Fitting a nanobody to an archaeal PIN domain protein

The site on this archaeal PIN domain-containing protein poses a mixed chemical problem. Its helices and loops set aromatic and aliphatic side chains among charged ones, mostly acidic, so a binder has to cover nonpolar surface without leaving polar groups stripped of water and unpartnered. All structures and binding effects described here are computed, and none is measured.

Target sequence: MQNTQNIYIDTCFFQGYLWGKSDEKENAKDILSKIESNVRNNPEINVKIPFIVVGELINNLIRENFEQGVREEIMYKFFERLKDLKADIIPPNKCCYAKAKLLIERDRYLVEHAPTDTLIVSCALCDMDSAFLLTEDSLLLVSYSLKEIERAMREAGKRNRQLKITNEF

Starting nanobody (VHH): EVQLQESGGGLVQAGGSLRLSCAASGRIDSDFAMGWFRQAPGKEREFVAEISLGNGSTYYADSVKGRFTISRDNAKNTVYLQMNSLKPEDTAVYYCAALRLRGGHKLYWGQGTQVTVSS

Backbone model:
């Protein structure tokens, strides 16, 4: 039995924490604090951040209409938060591309509206020890095809645990 | 807070037509797309058609392209699905959906309306 639990966090929680509106910011702060506490107290629990999340966050930050200096402050806070989480920023691999291709075939609506999220979830699927993908994206939360792909991977021995795609922790 | 109410479902013979309507209320604007999904018994819910409330762009599943037409009445926040040349395979519960495109995806669902196409 594998004890390793990897927690994947998508872009929306970091955006909420960094420049979200009041309710969004408070929810993101609460969830990230719970994750940090779990990582600190349990060496089997790790935070993984697909590099695509970093790219999406930067793109969204640039598109926001902030005063001079604010974007740099936000990026500083982001990387300081990653340090607090002991987060590992990970690149995609061949499995990630294969799962993204499969999602294009099985859930075209998800891919059409959330191509970046398709890549993010593909990375989480390909980590045998991923336990959570935290997201507020309704398209990820409701995708039946995604749940069936995850189950098929577990049944084929390509996953050590069930991946929970959720907006709660 | 977006509420969606479908209407227009029913029983129709193969080759016939139906028009579904979906009225939206609440905080819906040009940052949304509206459309239709369907779910046949024992199958997963699948995308049918959508229209952007911003620029009016339409998008269709391959299985309905050329037979179904999605349209909108901007004055009433109402979206229509004109379904022509209906086949028994189109039998399903049809759900209106609204997708917020900006500020994180949020997907809202109607209650569904039954469409039954008899041979």
């Amino acid at each position: 039995m594998q004890n390793t639990q990897n927690i994947y966090i998508d872009t929306c929680f970091f955006q909420g924490y960094l420049w979200g509106k009041s309710d969004e910011k408070e929810n993101a702060k609460d969830i990230l604090s719970k994750i940090e506490s779990n990582v600190r107290n349990n060496p089997e629990i790790n935070v993984k951040i697909p590099f695509i999340v970093v790219g999406e966050l930067i793109n969204n930050l640039i598109r926001e209409n902030f005063e001079q200096g604010v974007r740099e402050e936000i990026m500083y806070k982001f990387f300081e938060r990653l340090k607090d989480l002991k987060a590992d920023i990970i690149p995609p691999n061949k499995c990630c591309y294969a799962k993204a291709k499969l999602l294009i075939e099985r859930d075209r609506y998800l891919v059409e509206h959330a191509p970046t999220d398709t890549l993010i979830v593909s990375c989480a699927l390909c980590d045998m020890d991923s336990a959570f993908l935290l997201t507020e994206d309704s398209l990820l939360l409701v995708s039946y095809s995604l749940k069936e792909i995850e189950r098929a991977m577990r049944e084929a021995g390509k996953r050590n645990r069930q991946l929970k795609i959720t907006n709660e922790f | 807070e977006v509420q969606l109410q479908e209407s227009g479902g029913g029983l129709v013979q193969a080759g016939g037509s139906l028009r579904l309507s979906c009225a939206a209320s609440g905080r819906i604007d040009s940052d949304f797309a509206m459309g239709w999904f369907r779910q046949a018994p024992g199958k997963e819910r699948e995308f049918v058609a959508e229209i952007s409330l911003g620029n009016g762009s339409t998008y269709y599943a391959d299985s309905v392209k050329g037979r179904f037409t999605i349209s909108r009445d901007n004055a009433k926040n109402t979206v229509y699905l004109q379904m022509n040349s209906l086949k028994p395979e189109d039998t399903a519960v049809y759900y209106c959906a609204a997708l917020r495109l900006r500020g994180g995806h949020k997907l809202y669902w109607g209650q569904g309306t039954q469409v039954t196409v008899s041979s």

Numbering runs sequentially along each chain and follows no antibody scheme. In the starting model, binder Phe37, Phe47 and Leu99 gather around target Tyr109, and binder Glu50 hydrogen-bonds to target Tyr109 and His113. Binder His105 and Leu107, in the CDR3 loop, meet the stretch around target Ser138. Each candidate is compared with the parent sequence, meaning the best design so far.

1. Given Leu99Tyr and Lys106His in CDR3, the candidate is expected to fall short of the parent sequence in binding. Binder Leu99 rests against target Tyr109, His113 and Leu139, while Lys106 only grazes target Ser138. The candidate cannot be placed reliably, so its contacts are unknown. Tyrosine may be too bulky for the leucine's space, but the swaps are not tested separately. Both are dropped.

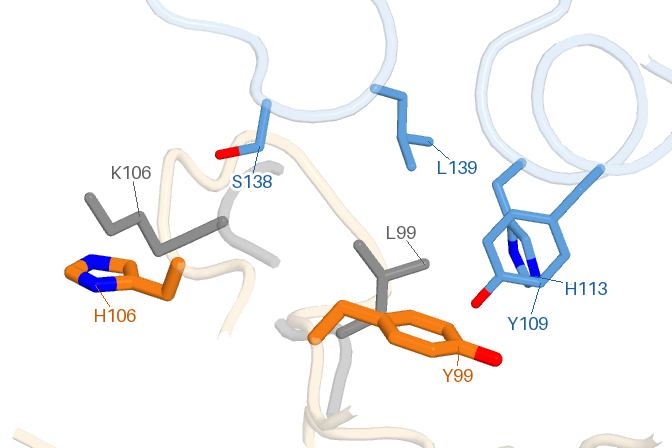
Leu99Tyr and Lys106His laid onto the parent's pose, with old side chains gray, new ones orange, and target Tyr109, His113, Ser138 and Leu139 blue. Dashes in these pictures mark polar contacts in a single prediction; the text goes by what most predictions agree on, which may be fewer bonds.

2. Judged against the parent sequence, Tyr59Ser with Leu99Trp confers diminished predicted binding. In CDR2, serine removes the ring that leans on target Glu112, while tryptophan brings a much larger side chain to binder position 99. No dependable pose emerges. Lost surface or crowding could be responsible, and the parent sequence stands.

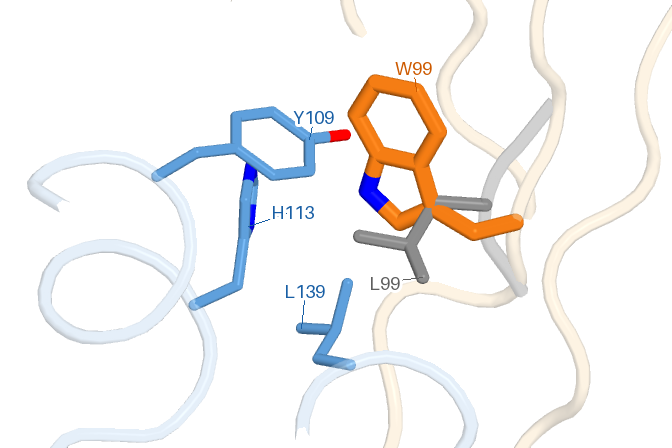
Leu99Trp laid onto the parent's pose, beside target Tyr109, His113 and Leu139.

3. For the His105Tyr candidate, computed affinity relative to the parent sequence falls. This CDR3 histidine hydrogen-bonds to target Asp137 and the backbone of target His113, touches Ala114 and Leu139, and pairs its main chain with that of Ser138. The tyrosine version has no trustworthy placement. A longer phenol probably cannot reproduce the hydrogen-bond geometry of the compact imidazole, and histidine stays.

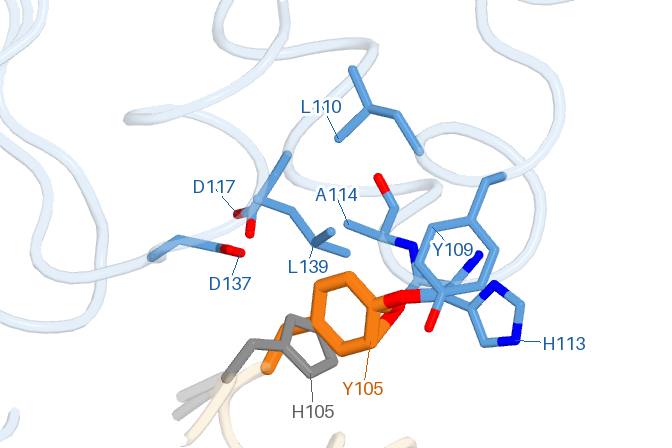
His105Tyr among target His113, Ala114, Asp117, Asp137 and Leu139.

4. In the Lys106Tyr candidate, modelled recognition of the target is poorer than in the parent sequence. The CDR3 lysine makes only glancing contact with target Ser138, and the candidate's binding geometry is uncertain. The contacts do not explain this loss. Lysine is retained.

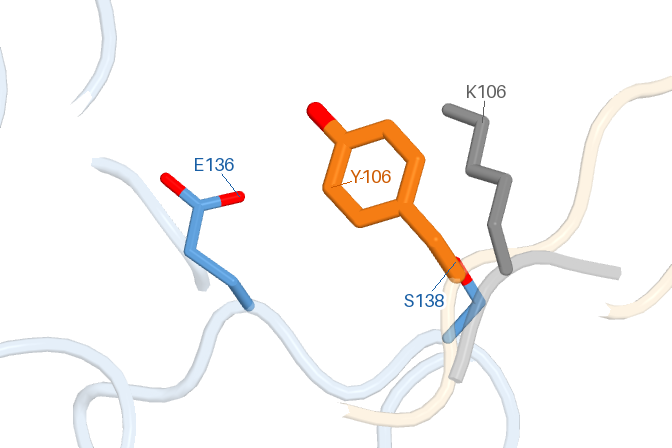
Lys106Tyr near target Glu136 and Ser138.

5. The predicted effect of Leu99Ile with Leu107Phe on binding is unfavorable. In the parent sequence, binder Leu107 lies against target Ser138 and hydrogen-bonds to it through its own backbone. Phenylalanine enlarges that side chain, while isoleucine moves the branch at position 99 nearer the main chain. With simultaneous swaps and no reliable pose, neither can be singled out, and neither is kept.

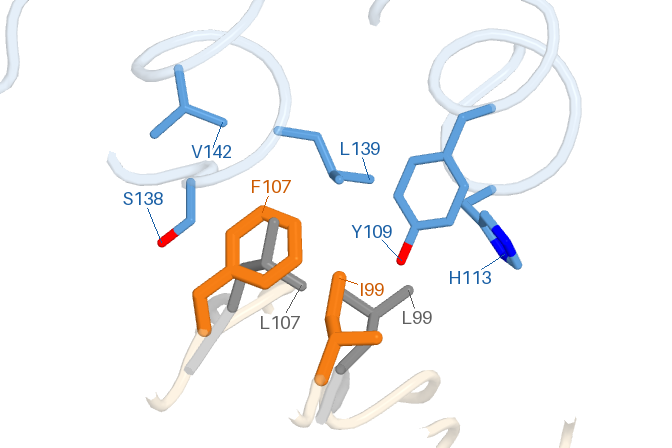
Leu99Ile and Leu107Phe with target Tyr109, His113, Ser138, Leu139 and Val142.

6. Gly104Pro in the binder: predicted to bind better than the parent sequence. The CDR3 glycine has no lasting contact with the target, whereas proline settles against target Cys12 and Glu136. Elsewhere, binder Tyr59 gains contact with target Arg108. Proline adds nonpolar surface and restricts the backbone, so it may also reduce the cost of ordering the loop. Gly104Pro enters the parent sequence.

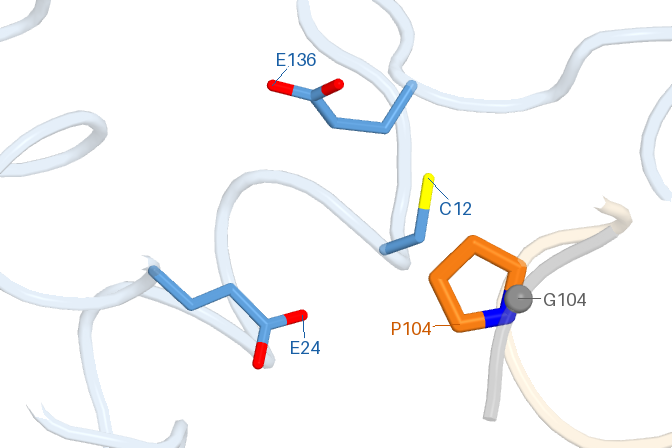
Gly104Pro with target Cys12, Glu24 and Glu136.

7. Given Tyr59Phe and Leu107Val, the candidate is expected to fall far short of the parent sequence in binding. Binder Tyr59 now lies against target Arg108 and Tyr109, and the backbone of Leu107 still bonds to target Ser138. The swaps remove a hydroxyl and introduce a shorter, beta-branched side chain. Either trimming might weaken the fit, but there is no credible pose to check. Both are discarded.

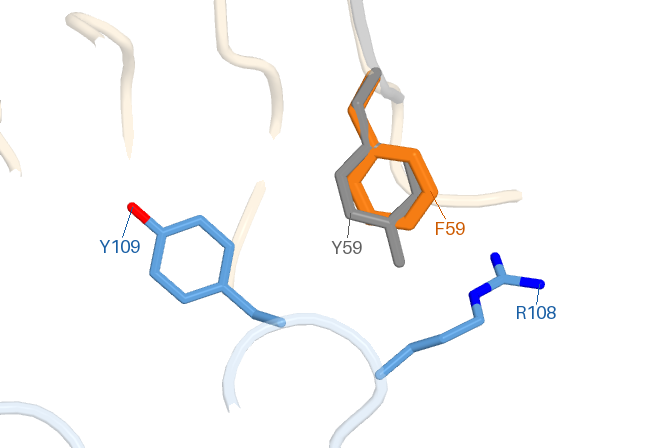
Tyr59Phe laid onto the parent's pose, beside target Arg108 and Tyr109.

8. Judged against the parent sequence, Phe32Tyr with Leu107Phe confers greatly diminished binding in the prediction. Binder Phe32, in CDR1, has no persistent target contact, and Leu107 contributes its backbone bond to target Ser138. The candidate's placement is unresolved, so the contacts explain neither the size of the loss nor which swap causes it. The parent sequence is unchanged.

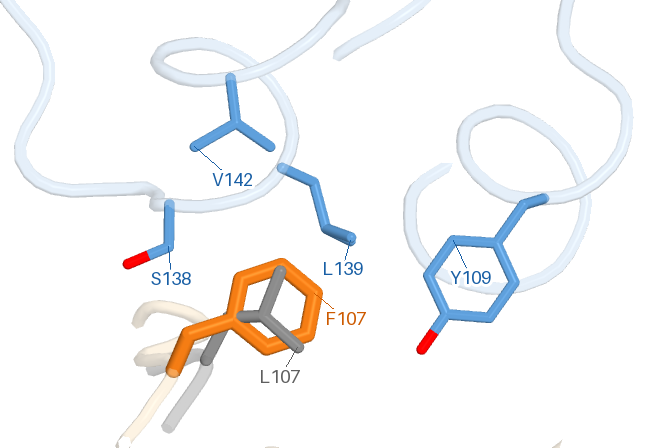
Leu107Phe with target Tyr109, Ser138, Leu139 and Val142.

9. For the candidate carrying Gly103Arg and Pro104Tyr, predicted affinity drops below that of the parent sequence. Arginine forms a salt bridge to target Glu64 where glycine had no steady partner, and tyrosine keeps the proline's contacts with target Cys12 and Glu136. Next door, binder His105 gains packing against target His113 but loses a backbone hydrogen bond to Ser138. The pair may shift CDR3 enough to outweigh the new charge pairing. Neither swap is carried forward.

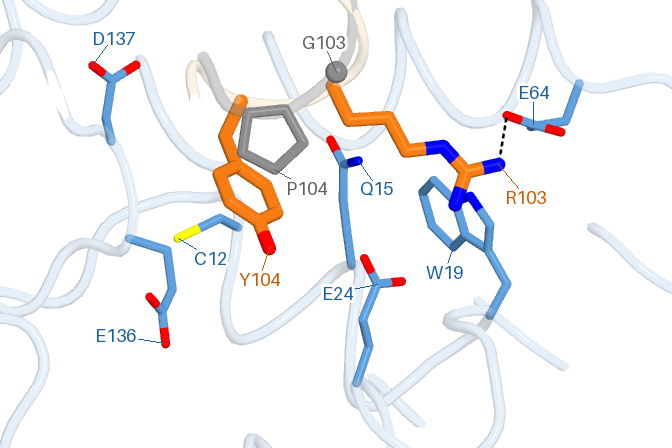
Gly103Arg and Pro104Tyr with target Cys12, Glu64, Glu136 and Asp137.

10. With His105Tyr, now made beside Pro104, computed recognition of the target is far poorer than in the parent sequence. The histidine again ties together target His113, Ala114, Asp137, Ser138 and Leu139, and again the tyrosine version finds no convincing pose. A loss from this lone swap in both backgrounds suggests that the histidine's size and hydrogen bonding matter. His105 remains.

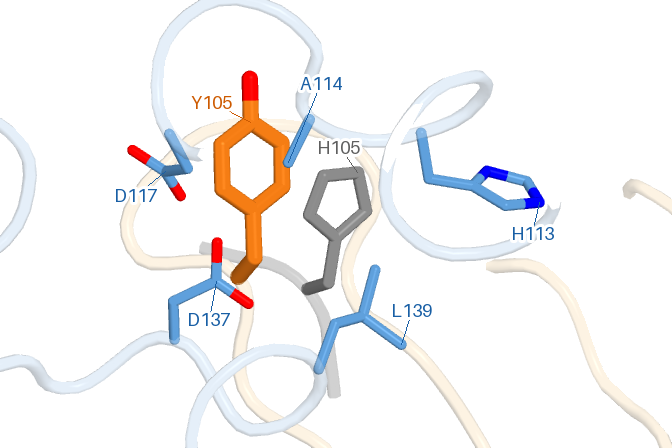
His105Tyr beside target His113, Ala114, Asp137 and Leu139.

11. The computed effect of Ser52Asn with Gly103Lys on binding is favorable. Binder position 52, in CDR2, has no stable target contact before or after. Lys103, however, turns an unengaged position into salt bridges with target Glu56 and Asp117, different partners from the one arginine found in candidate 9. A positive charge among these carboxylates is the likelier source of the gain, although it is not tested alone. Both swaps join the parent sequence.

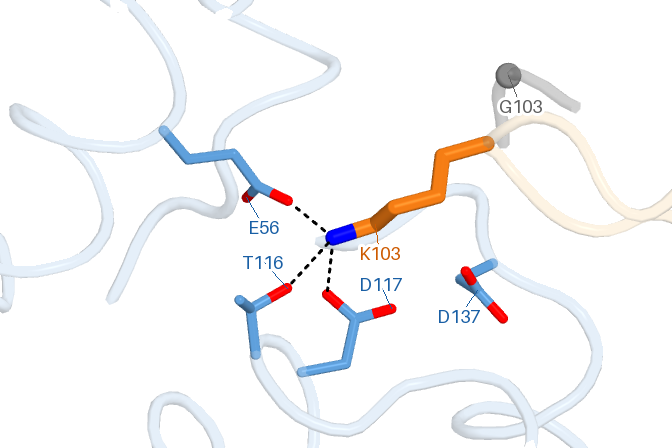
Gly103Lys with target Glu56, Thr116, Asp117 and Asp137.

12. Leu101Thr and Lys103Leu in CDR3: expected to give a far poorer binder than the parent sequence. Binder position 101 only brushes target His113 with either side chain. Leu103 still touches target Glu56, but the salt bridges to Glu56 and Asp117 are gone. Hydrocarbon cannot compensate acidic groups, which plausibly explains the loss, though Thr101 may contribute. Both swaps are dropped.

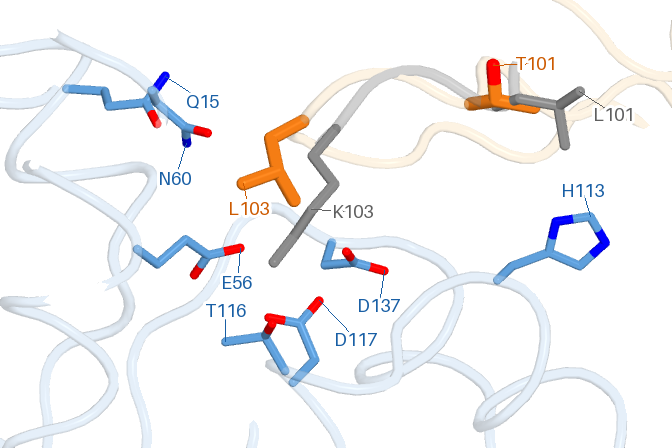
Leu101Thr and Lys103Leu with target Glu56, His113 and Asp117.

13. Given Leu99Met alone, the candidate is expected to bind far less well than the parent sequence. Methionine keeps the contacts with target His113 and Leu139 but loses Tyr109. New contacts from binder Tyr59 to target Tyr109, and from binder Leu107 to target Ser138, evidently do not compensate. A flexible, unbranched chain seems to fill this space less well than leucine, which stays.

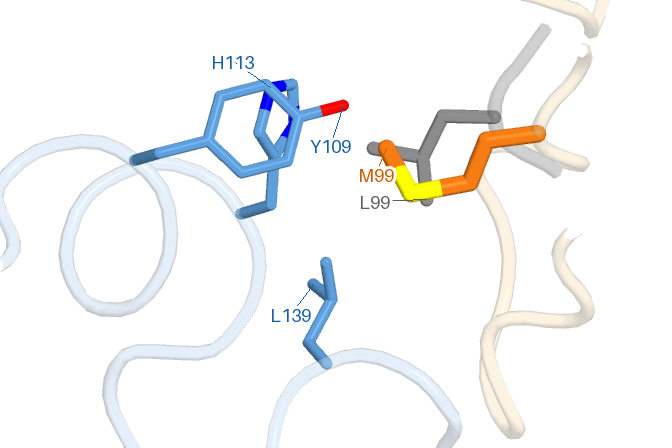
Leu99Met with target Tyr109, His113 and Leu139.

14. Judged against the parent sequence, Leu99Ile confers weaker predicted binding. Isoleucine holds target Tyr109 and Leu139 but gives up His113. Since it matches leucine in size and is similarly hydrophobic, the loss points to shape: branching nearer the backbone apparently keeps it from spanning the same surface. Leu99 is retained.

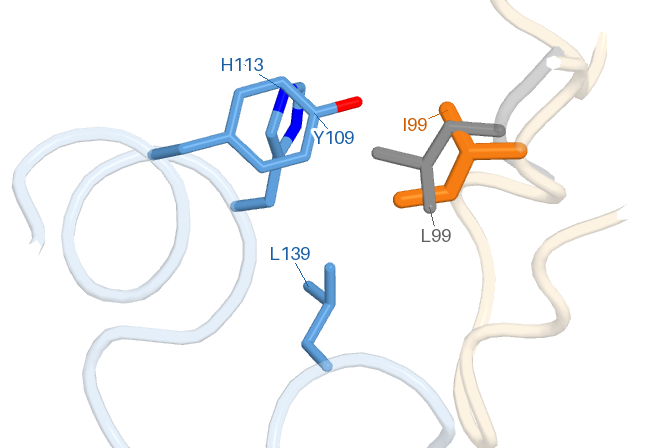
Leu99Ile with target Tyr109, His113 and Leu139.

15. For the candidate carrying Tyr59Trp and Leu107Phe, modelled affinity relative to the parent sequence rises. Binder Tyr59 touches target Arg108 and Glu112 at this stage, and the broader tryptophan adds Tyr109. Binder Phe107 preserves the backbone bond to target Ser138 and packs against Tyr109, Ser138, Leu139 and Val142. Binder Pro104 also gains contact with target Asp137. The larger rings probably cover the surface around target Tyr109 more fully. Leu107Phe also appears in the losing candidates 5 and 8, so its value may depend on context, and the credit belongs to the pair. Both are kept.

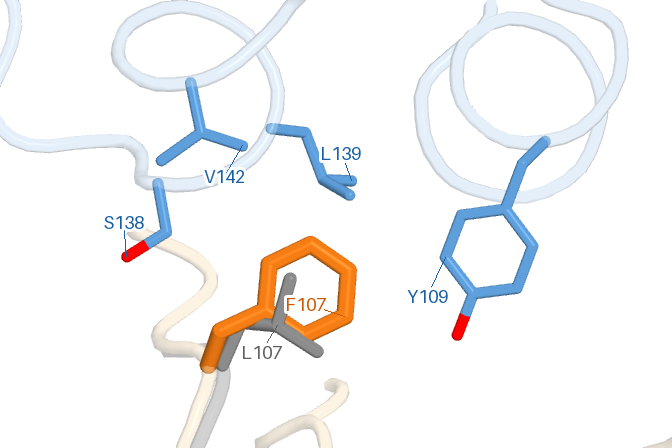
Leu107Phe among target Tyr109, Ser138, Leu139 and Val142.

Candidate 15 is the best design overall, carrying Ser52Asn, Tyr59Trp, Gly103Lys, Gly104Pro and Leu107Phe. It is predicted to bind far better than the starting nanobody, with moderate confidence in the modelled interface.

Final sequence: EVQLQESGGGLVQAGGSLRLSCAASGRIDSDFAMGWFRQAPGKEREFVAEINLGNGSTWYADSVKGRFTISRDNAKNTVYLQMNSLKPEDTAVYYCAALRLRKPHKFYWGQGTQVTVSS

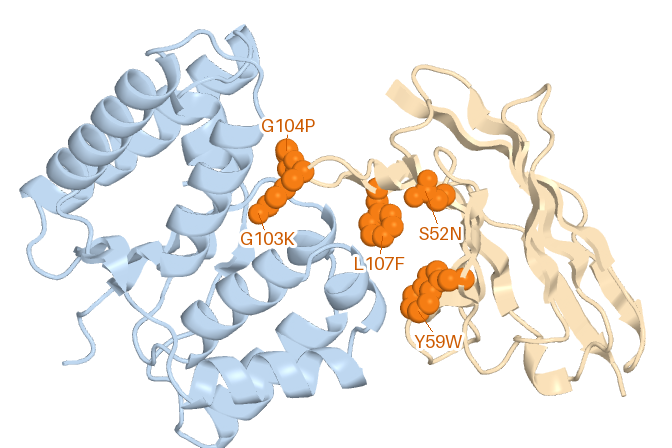
The whole final complex, with the target pale blue, the binder pale orange, and side chains that differ from the start as orange spheres.

The predictions favor a binder that fits closely around target Tyr109 and answers the site's acidic groups. Binder position 99 does best with leucine, which spans target Tyr109, His113 and Leu139. Large aromatics are favored together at binder positions 59 and 107, as tryptophan and phenylalanine. Binder Phe37, Phe47 and Glu50 also engage target Tyr109, and binder Glu44 rests on target Tyr144, though no swap tests them.

Within CDR3, the predictions favor lysine at 103, which in the final model pairs with target Asp10, Glu56 and Asp117. They also favor a rigid proline at 104, against target Glu136 and Asp137, and histidine at 105, hydrogen-bonded to target His113, Asp137 and Ser138. In the binder, they disfavor reshaping Leu99 and placing tyrosine at 105 or 106. On the weaker evidence of paired swaps, they also disfavor aromatics at 99, a nonpolar residue at 103, and smaller side chains at 59 and 107.